Engineer: The target is a mobilization protein from Bacteroidota.

Target sequence: MRKDNANRNRIAAVRFTAAEFTAIEKRFKASTCRQMSQYLRACVLNKPITTLYRNASLDEYMLEIIRLRKELSALGNNFNQAVKKLHTLRQLPEFRDWITSTEAQRAELLEKIQTIERLMEKTAEKWLQ

Starting binder: SRKEDIQKFIAVVVKQIEQHAGGDKDALRELREYQRQAAKAKTAPALMMVGLKDIRLLKRVVEKTF

The two are predicted to dock like this:
């Protein structure tokens, strides 16, 4: 006896606006389905659909957040100390050099904050799926 | 637990906001609102969403420092 799942012989048609179809295509391409028809059947029949964004575990993201906590604290404290010293400087050449150093420390802190923000966004997305 | 790890992380972010906000009363008011939301969060995902608000507030505060 042959397997009979190739006998899909009933057709239902539906029209989508361009915006609707673009949204559907985006969701399909984010899944592991190889064909749009497979994707649409899975959706309609309430079958599980695997997404490509499940490649990293939540445990890995949480470990990185723990590591970044120490880095955020160190960078923030260093910048705060630099800002406090800036307020005590009175001589122009020393003041200019300190401004340059303090701007560099702020940039490093902002870079780390943005890294943390992106990680937390990815963690939240994965968590709430 | 994941919730405890997120709580420890948020505590660091809150401390950094307090340090860098100085006398910015609007930033501190926003921080206190997020702390109230964090106290109500019963799950790790809910707490992570509050933490994301905190990290975004910290970014704004640091951008405006000196």
């Amino acid at each position: 006896m042959r397997k009979d799942n190739a006998n899909r012989n009933r057709i239902a048609a539906v029209r989508f606006t361009a915006a609707e179809f673009t949204a559907i295509e985006k969701r399909f391409k984010a899944s592991t389905c190889r064909q749009m028809s497979q994707y649409l059947r899975a959706c309609v029949l309430n079958k599980p659909i695997t997404t490509l964004y499940r490649n990293a575990s939540l445990d890995e993201y949480m470990l990185e957040i723990i590591r970044l906590r120490k880095e955020l604290s160190a960078l923030g404290n260093n910048f705060n100390q630099a800002v406090k010293k800036l307020h005590t400087l009175r001589q122009l050449p020393e003041f200019r050099d300190w401004i340059t150093s303090t701007e560099a420390q702020r940039a490093e802190l902002l870079e780390k904050i943005q890294t943390i923000e992106r990680l937390m966004e990815k963690t939240a997305e994965k968590w709430l799926q | 637990s994941r919730k405890e790890d997120i709580q420890k992380f948020i505590a660091v972010v809150v401390k950094q906001i307090e340090q860098h906000a100085g006398g910015d009363k609007d930033a501190l008011r926003e921080l206190r609102e997020y702390q109230r939301q964090a106290a109500k969060a019963k799950t790790a995902p809910a707490l992570m969403m509050v933490g994301l608000k905190d990290i975004r507030l910290l970014k704004r505060v640091v951008e405006k420092t000196f």

Analyst: All structures and binding outcomes here are predictions, with no measurements behind them.

Engineer: What does I6V+V12T+F66I do?

Analyst: Predicted affinity is about unchanged, so the starting design remains the parent. Binder residue 6 loses the target's Trp127, and residue 66 loses Leu86 and Ile99. The binder's Thr12 gives up target Leu72 but hydrogen-bonds to Arg69, as does the backbone of binder Lys8. These bonds may offset the lost packing.

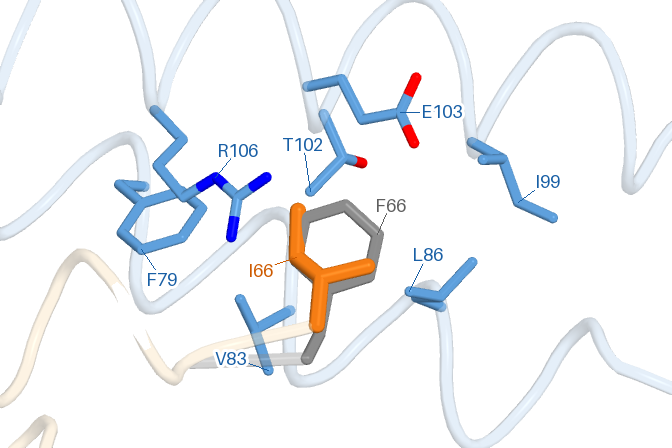
F66I near target Phe79, Leu86 and Ile99, with the old side chain gray, the new one orange and target residues blue. In every panel, a dashed line is a polar contact in that particular model; the description keeps to bonds found in a majority of the models.

Engineer: How about D5I+R56M+K59Y?

Analyst: This mutant ranks far worse and cannot be placed reliably on the target. In the parent's third helix, Arg56 forms salt bridges with target Glu117 and Glu121, and Lys59 with Glu117. Removing both positive charges is a plausible cause, though binder Asp5, against target Ile66, changes too.

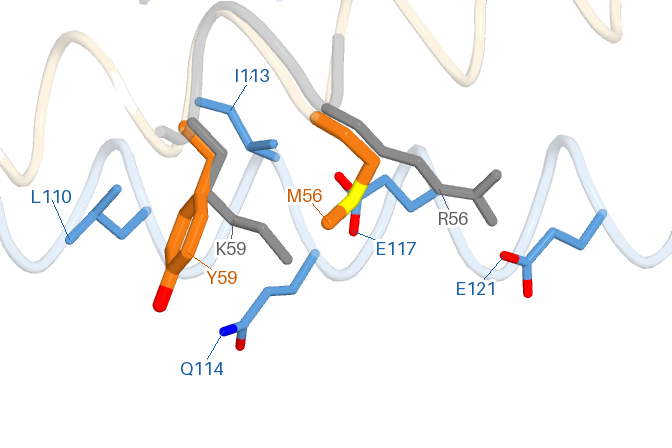
K59Y and R56M with target Ile113, Glu117 and Glu121.

Engineer: And I6Y+H20V+V62E?

Analyst: Predicted affinity falls sharply, and no dependable binding geometry emerges. The parent's Val62 nestles against target Leu109, Leu110 and Ile113, where a glutamate would probably pay heavily for shedding water. The other mutations could contribute, since valine cannot replace the hydrogen bond from binder His20 to the target's Gly76 backbone.

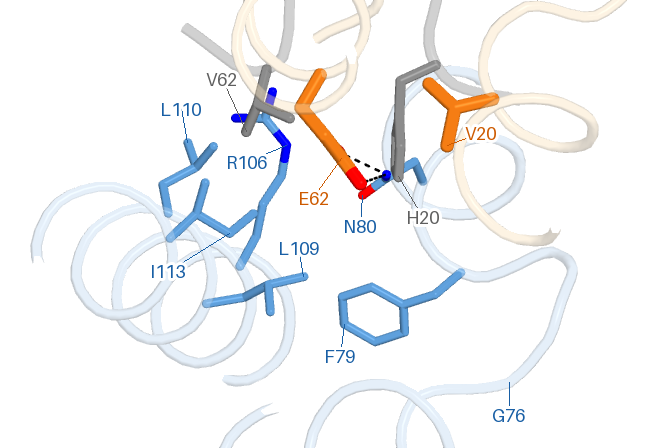
V62E and H20V with target Gly76, Phe79, Leu109, Leu110 and Ile113.

Engineer: What happens with Q19H+L52H+V62F?

Analyst: It is predicted to bind much more weakly. The binder's Phe62 reaches target Phe79, and both new histidines keep their predecessors' neighbours. However, binder His20 loses its hydrogen bond, and binder Ile55 separates from target Ile113. The bulky ring may push the helices apart, but its effect is not isolated.

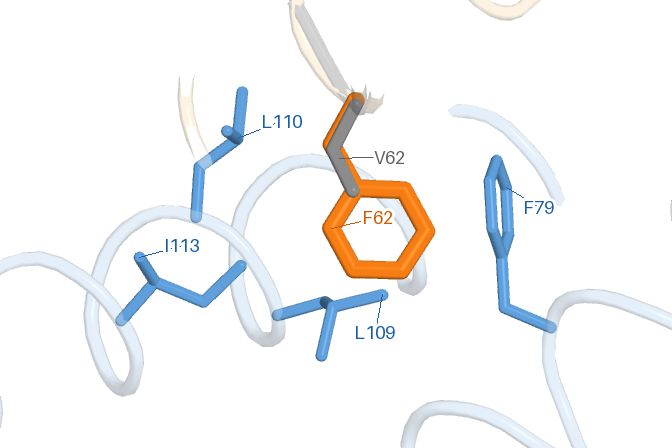
V62F among target Phe79, Leu109, Leu110 and Ile113, with the old binder laid onto the new pose.

Engineer: How does H20N+K42E+F66L fare?

Analyst: It ranks better and becomes the parent, carrying all three mutations forward. The binder's Asn20 retains only target Phe79, its terminal Leu66 lacks the old reach to target Leu86 and Ile99, and its loop residue 42 has no stable partner before or after. Binder Gln19 does settle against target Asn80, but the contacts don't really explain the gain.

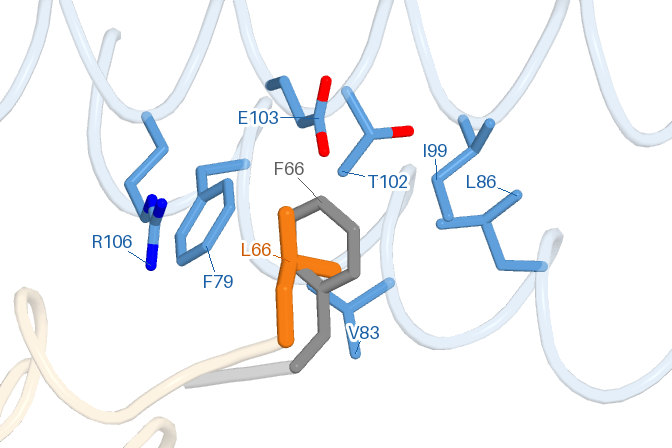
F66L with target Phe79, Thr102, Glu103 and Arg106.

Engineer: What about R2Q+K8E+L52H?

Analyst: Predicted affinity is far lower. The parent's Arg2 lies along target Leu58, Met62 and Trp127 and pairs with Asp59, whereas glutamine only grazes the target. Binder Ala44 also loses target Trp127. Loosening this end of the interface may outweigh the new salt bridge from binder Glu8 to target Arg69.

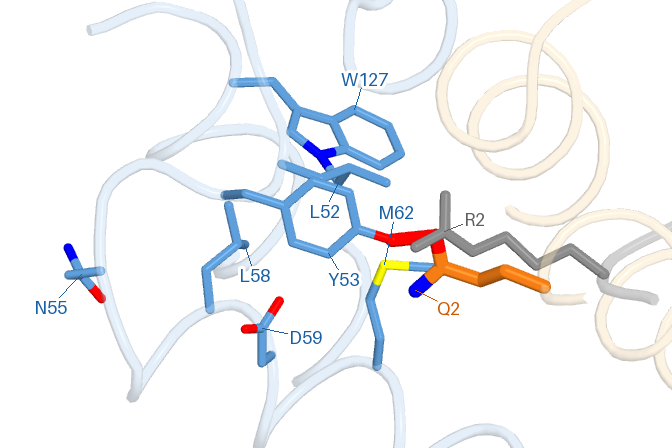
R2Q with target Leu58, Asp59, Met62 and Trp127.

Engineer: And I55N alone?

Analyst: It underperforms badly in silico, with no trustworthy bound arrangement. The parent's Ile55 sits midway along the third helix, against target Ile113, Ile116, Glu117 and Met120. This single mutation shows that the position matters, probably because a polar amide is a poor fit for such a largely hydrophobic patch.

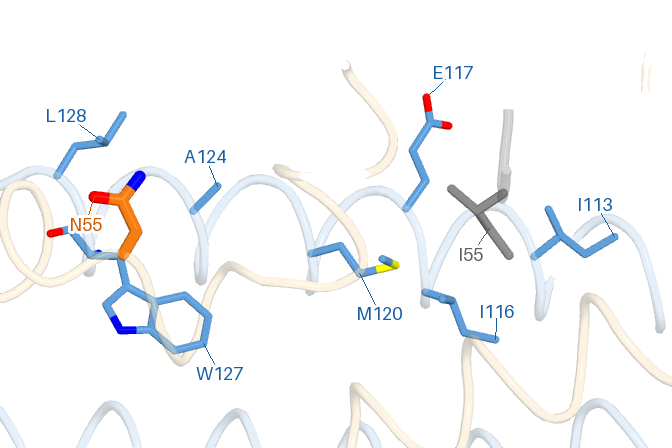
I55N laid onto the earlier design's pose, beside target Ile113, Ile116 and Met120.

Engineer: What comes of L58M+V62F+E63D?

Analyst: The mutant ranks worse. The binder's Met58 keeps target Leu72 and Ile113, and its Phe62 again reaches Phe79, but its shorter Asp63 no longer touches Leu110. Binder Leu66 also leaves target Arg106. Both mutants with Phe62 lose neighbouring contacts, which suggests crowding without proving it.

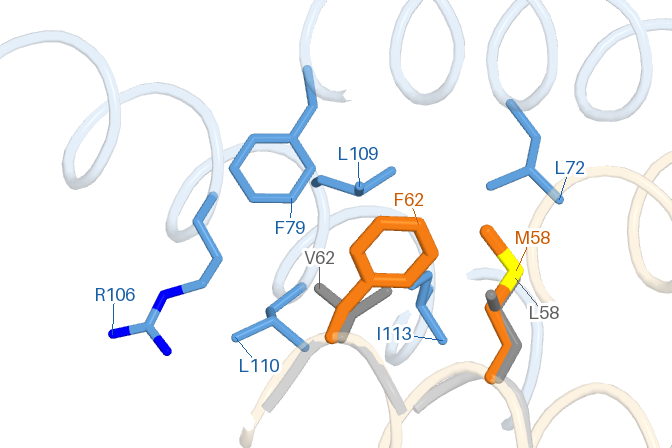
V62F and L58M with target Leu72, Phe79, Leu110 and Ile113.

Engineer: How about N20H+R56N+K59M?

Analyst: Predicted affinity falls steeply, and the binder's placement becomes uncertain. His20 was compatible with a well-defined complex in the starting design, so suspicion rests on losing binder Arg56 and Lys59. A different pair of neutral replacements has again removed the partners of target Glu117 and Glu121.

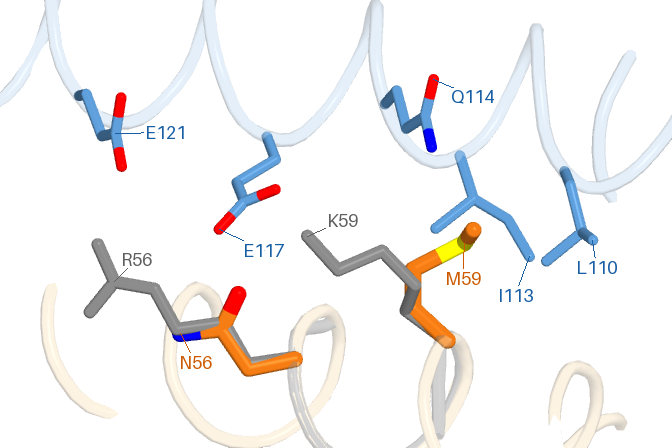
K59M and R56N laid onto the earlier design's pose, near target Glu117 and Glu121.

Engineer: What does E63K do?

Analyst: It is predicted to bind more weakly. Binder residue 63 still touches target Leu110 and hydrogen-bonds through its backbone to Arg106, although binder Gln19 loses target Asn80. The local contacts offer no explanation, but a positive charge may be less welcome near the target's arginine.

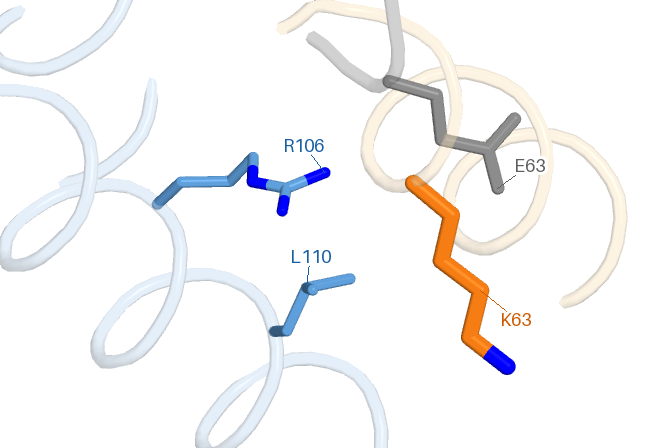
E63K beside target Arg106 and Leu110.

Engineer: And M48Y?

Analyst: Predicted affinity is lower. Like methionine, the binder's Tyr48 contacts target Met120, Thr123 and Trp127, and it adds a hydrogen bond to Thr123. Yet binder Ile55 and Gln19 lose target Ile113 and Asn80, respectively. The rigid ring seems to disturb the wider fit by more than its hydrogen bond repays.

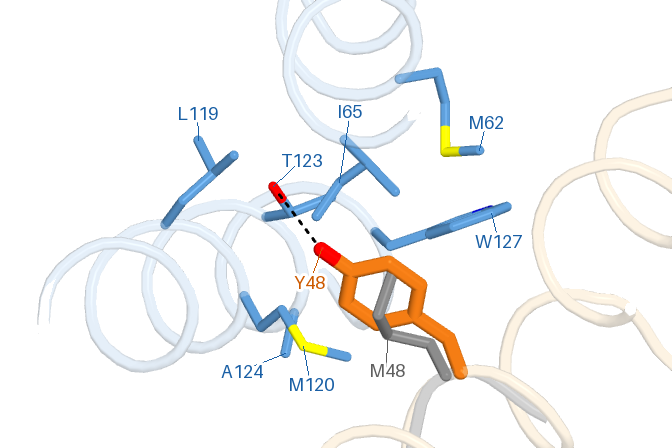
M48Y with target Met120, Thr123 and Trp127.

Engineer: Where does R2E+P45D+L58K land?

Analyst: It ranks far worse, without a credible docked structure. Judging from the parent, the binder's Glu2 would face the like charge of target Asp59, its Asp45 would meet target Trp127, and its Lys58 would lie against target Leu72 and Ile113. Any of these misplaced charges could be responsible.

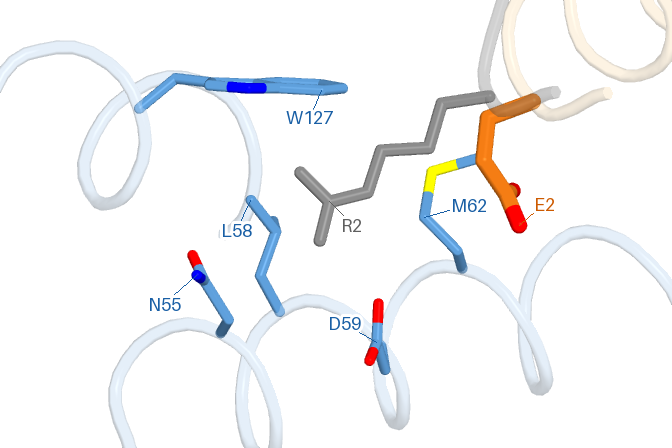
R2E laid onto the earlier design's pose, near target Asp59, Met62 and Trp127.

Engineer: What about I55F+E63K+T65D?

Analyst: Predicted affinity is much lower. The binder's Phe55 keeps the isoleucine's partners and adds target Leu72. Its Asp65, however, loses the threonine's contact with target Phe79 and backbone hydrogen bond to Arg106. Since E63K is already unfavorable alone, the phenylalanine's own effect is unclear.

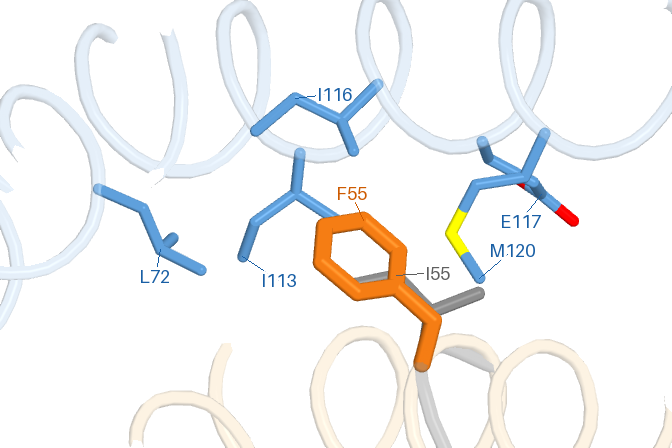
I55F among target Leu72, Ile113, Ile116 and Met120.

Engineer: How does F9W+M48L+L52K compare?

Analyst: It underperforms the parent by a wide margin in silico. The binder's Trp9 still meets target Ile65, Arg69, Ile116 and Met120, and its Leu48 keeps the methionine's neighbours, while its Lys52 trades target Glu121 for Met120. Elsewhere, binder Val12 loses target Leu72, and binder Arg2 leaves target Leu58 and nears the like-charged Arg54. The combination appears to shift the binder unfavorably.

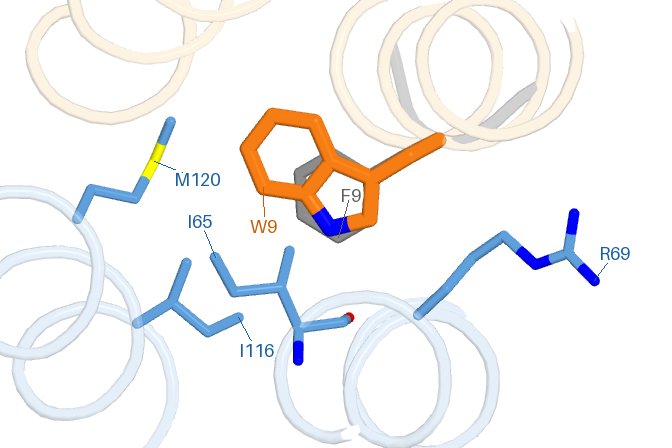
F9W with target Ile65, Arg69, Ile116 and Met120, the old binder laid onto the new pose.

Engineer: And R2Y?

Analyst: Predicted affinity rises greatly, and this mutant becomes the parent. The binder's Tyr2 keeps target Leu58, Met62 and Trp127, and replaces the salt bridge with hydrogen bonds to both the side chain and backbone of Asp59. Its ring probably suits that hydrophobic surface better than arginine while still offering the aspartate a polar partner. At the far end, binder Leu66 gains target Trp98.

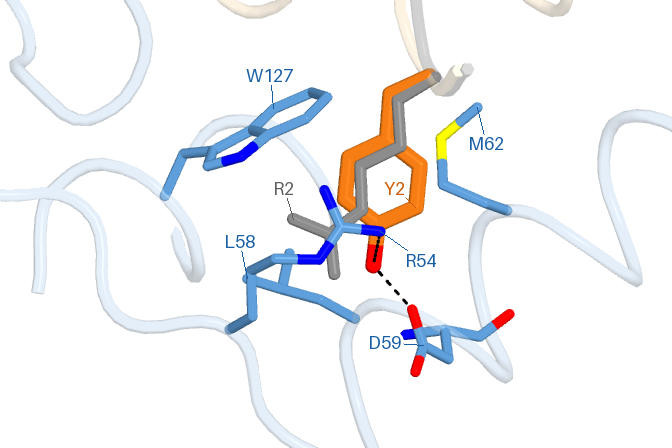
R2Y with target Leu58, Asp59, Met62 and Trp127, the old binder laid onto the new pose.

Engineer: What happens with V13L+I55V+L58M?

Analyst: It is predicted to bind far more weakly. The binder's Leu13 rests more fully on target Leu72 and its Met58 keeps the same partners, but its smaller Val55 no longer reaches target Ile113 or Ile116. That gap is a likely cause, though the mutations are not separated and binder Leu66 also loses target Trp98.

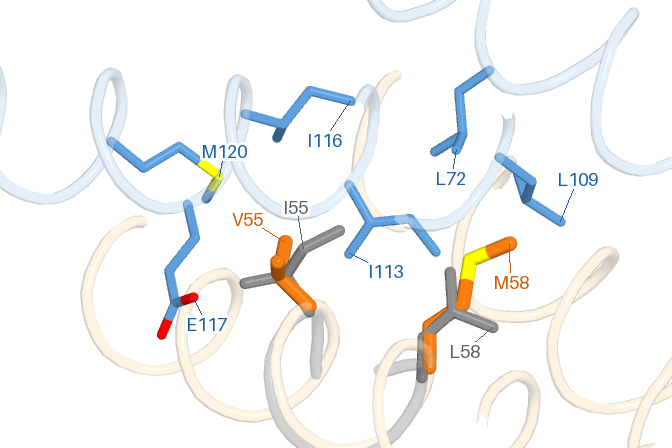
I55V and L58M with target Leu72, Ile113, Ile116 and Met120.

Engineer: Which design is best overall?

Analyst: The one carrying R2Y+H20N+K42E+F66L, which is predicted to bind far more tightly than the start, with a confidently modelled interface.

Its sequence: SYKEDIQKFIAVVVKQIEQNAGGDKDALRELREYQRQAAKAETAPALMMVGLKDIRLLKRVVEKTL

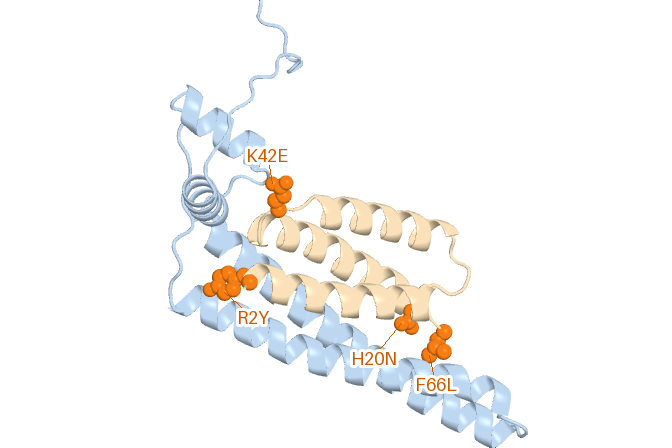
The final complex, with the target pale blue, the binder pale orange and the side chains of R2Y+H20N+K42E+F66L as orange spheres.

Engineer: What does this target want from a binder?

Analyst: The predictions favor a hydrophobic face on the binder's first and third helices, edged with matching polar groups. The clearest preferences are tyrosine at binder position 2, combining packing with hydrogen bonds to target Asp59, and isoleucine at 55, reaching target Ile113 and Ile116. Flexible methionine is preferred to tyrosine at 48, and glutamate to lysine at 63.

Evidence from combined mutations is less direct. It favors keeping the binder's nonpolar Phe9, Leu52, Leu58 and compact Val62, along with its positive Arg56 and Lys59 opposite the target's glutamates. Binder Asn20, Glu42 and Leu66 are supported only as a set.

The predictions argue against putting polar or charged groups into the hydrophobic face, neutralizing the positive pair, or adding larger rings where they cost contacts elsewhere.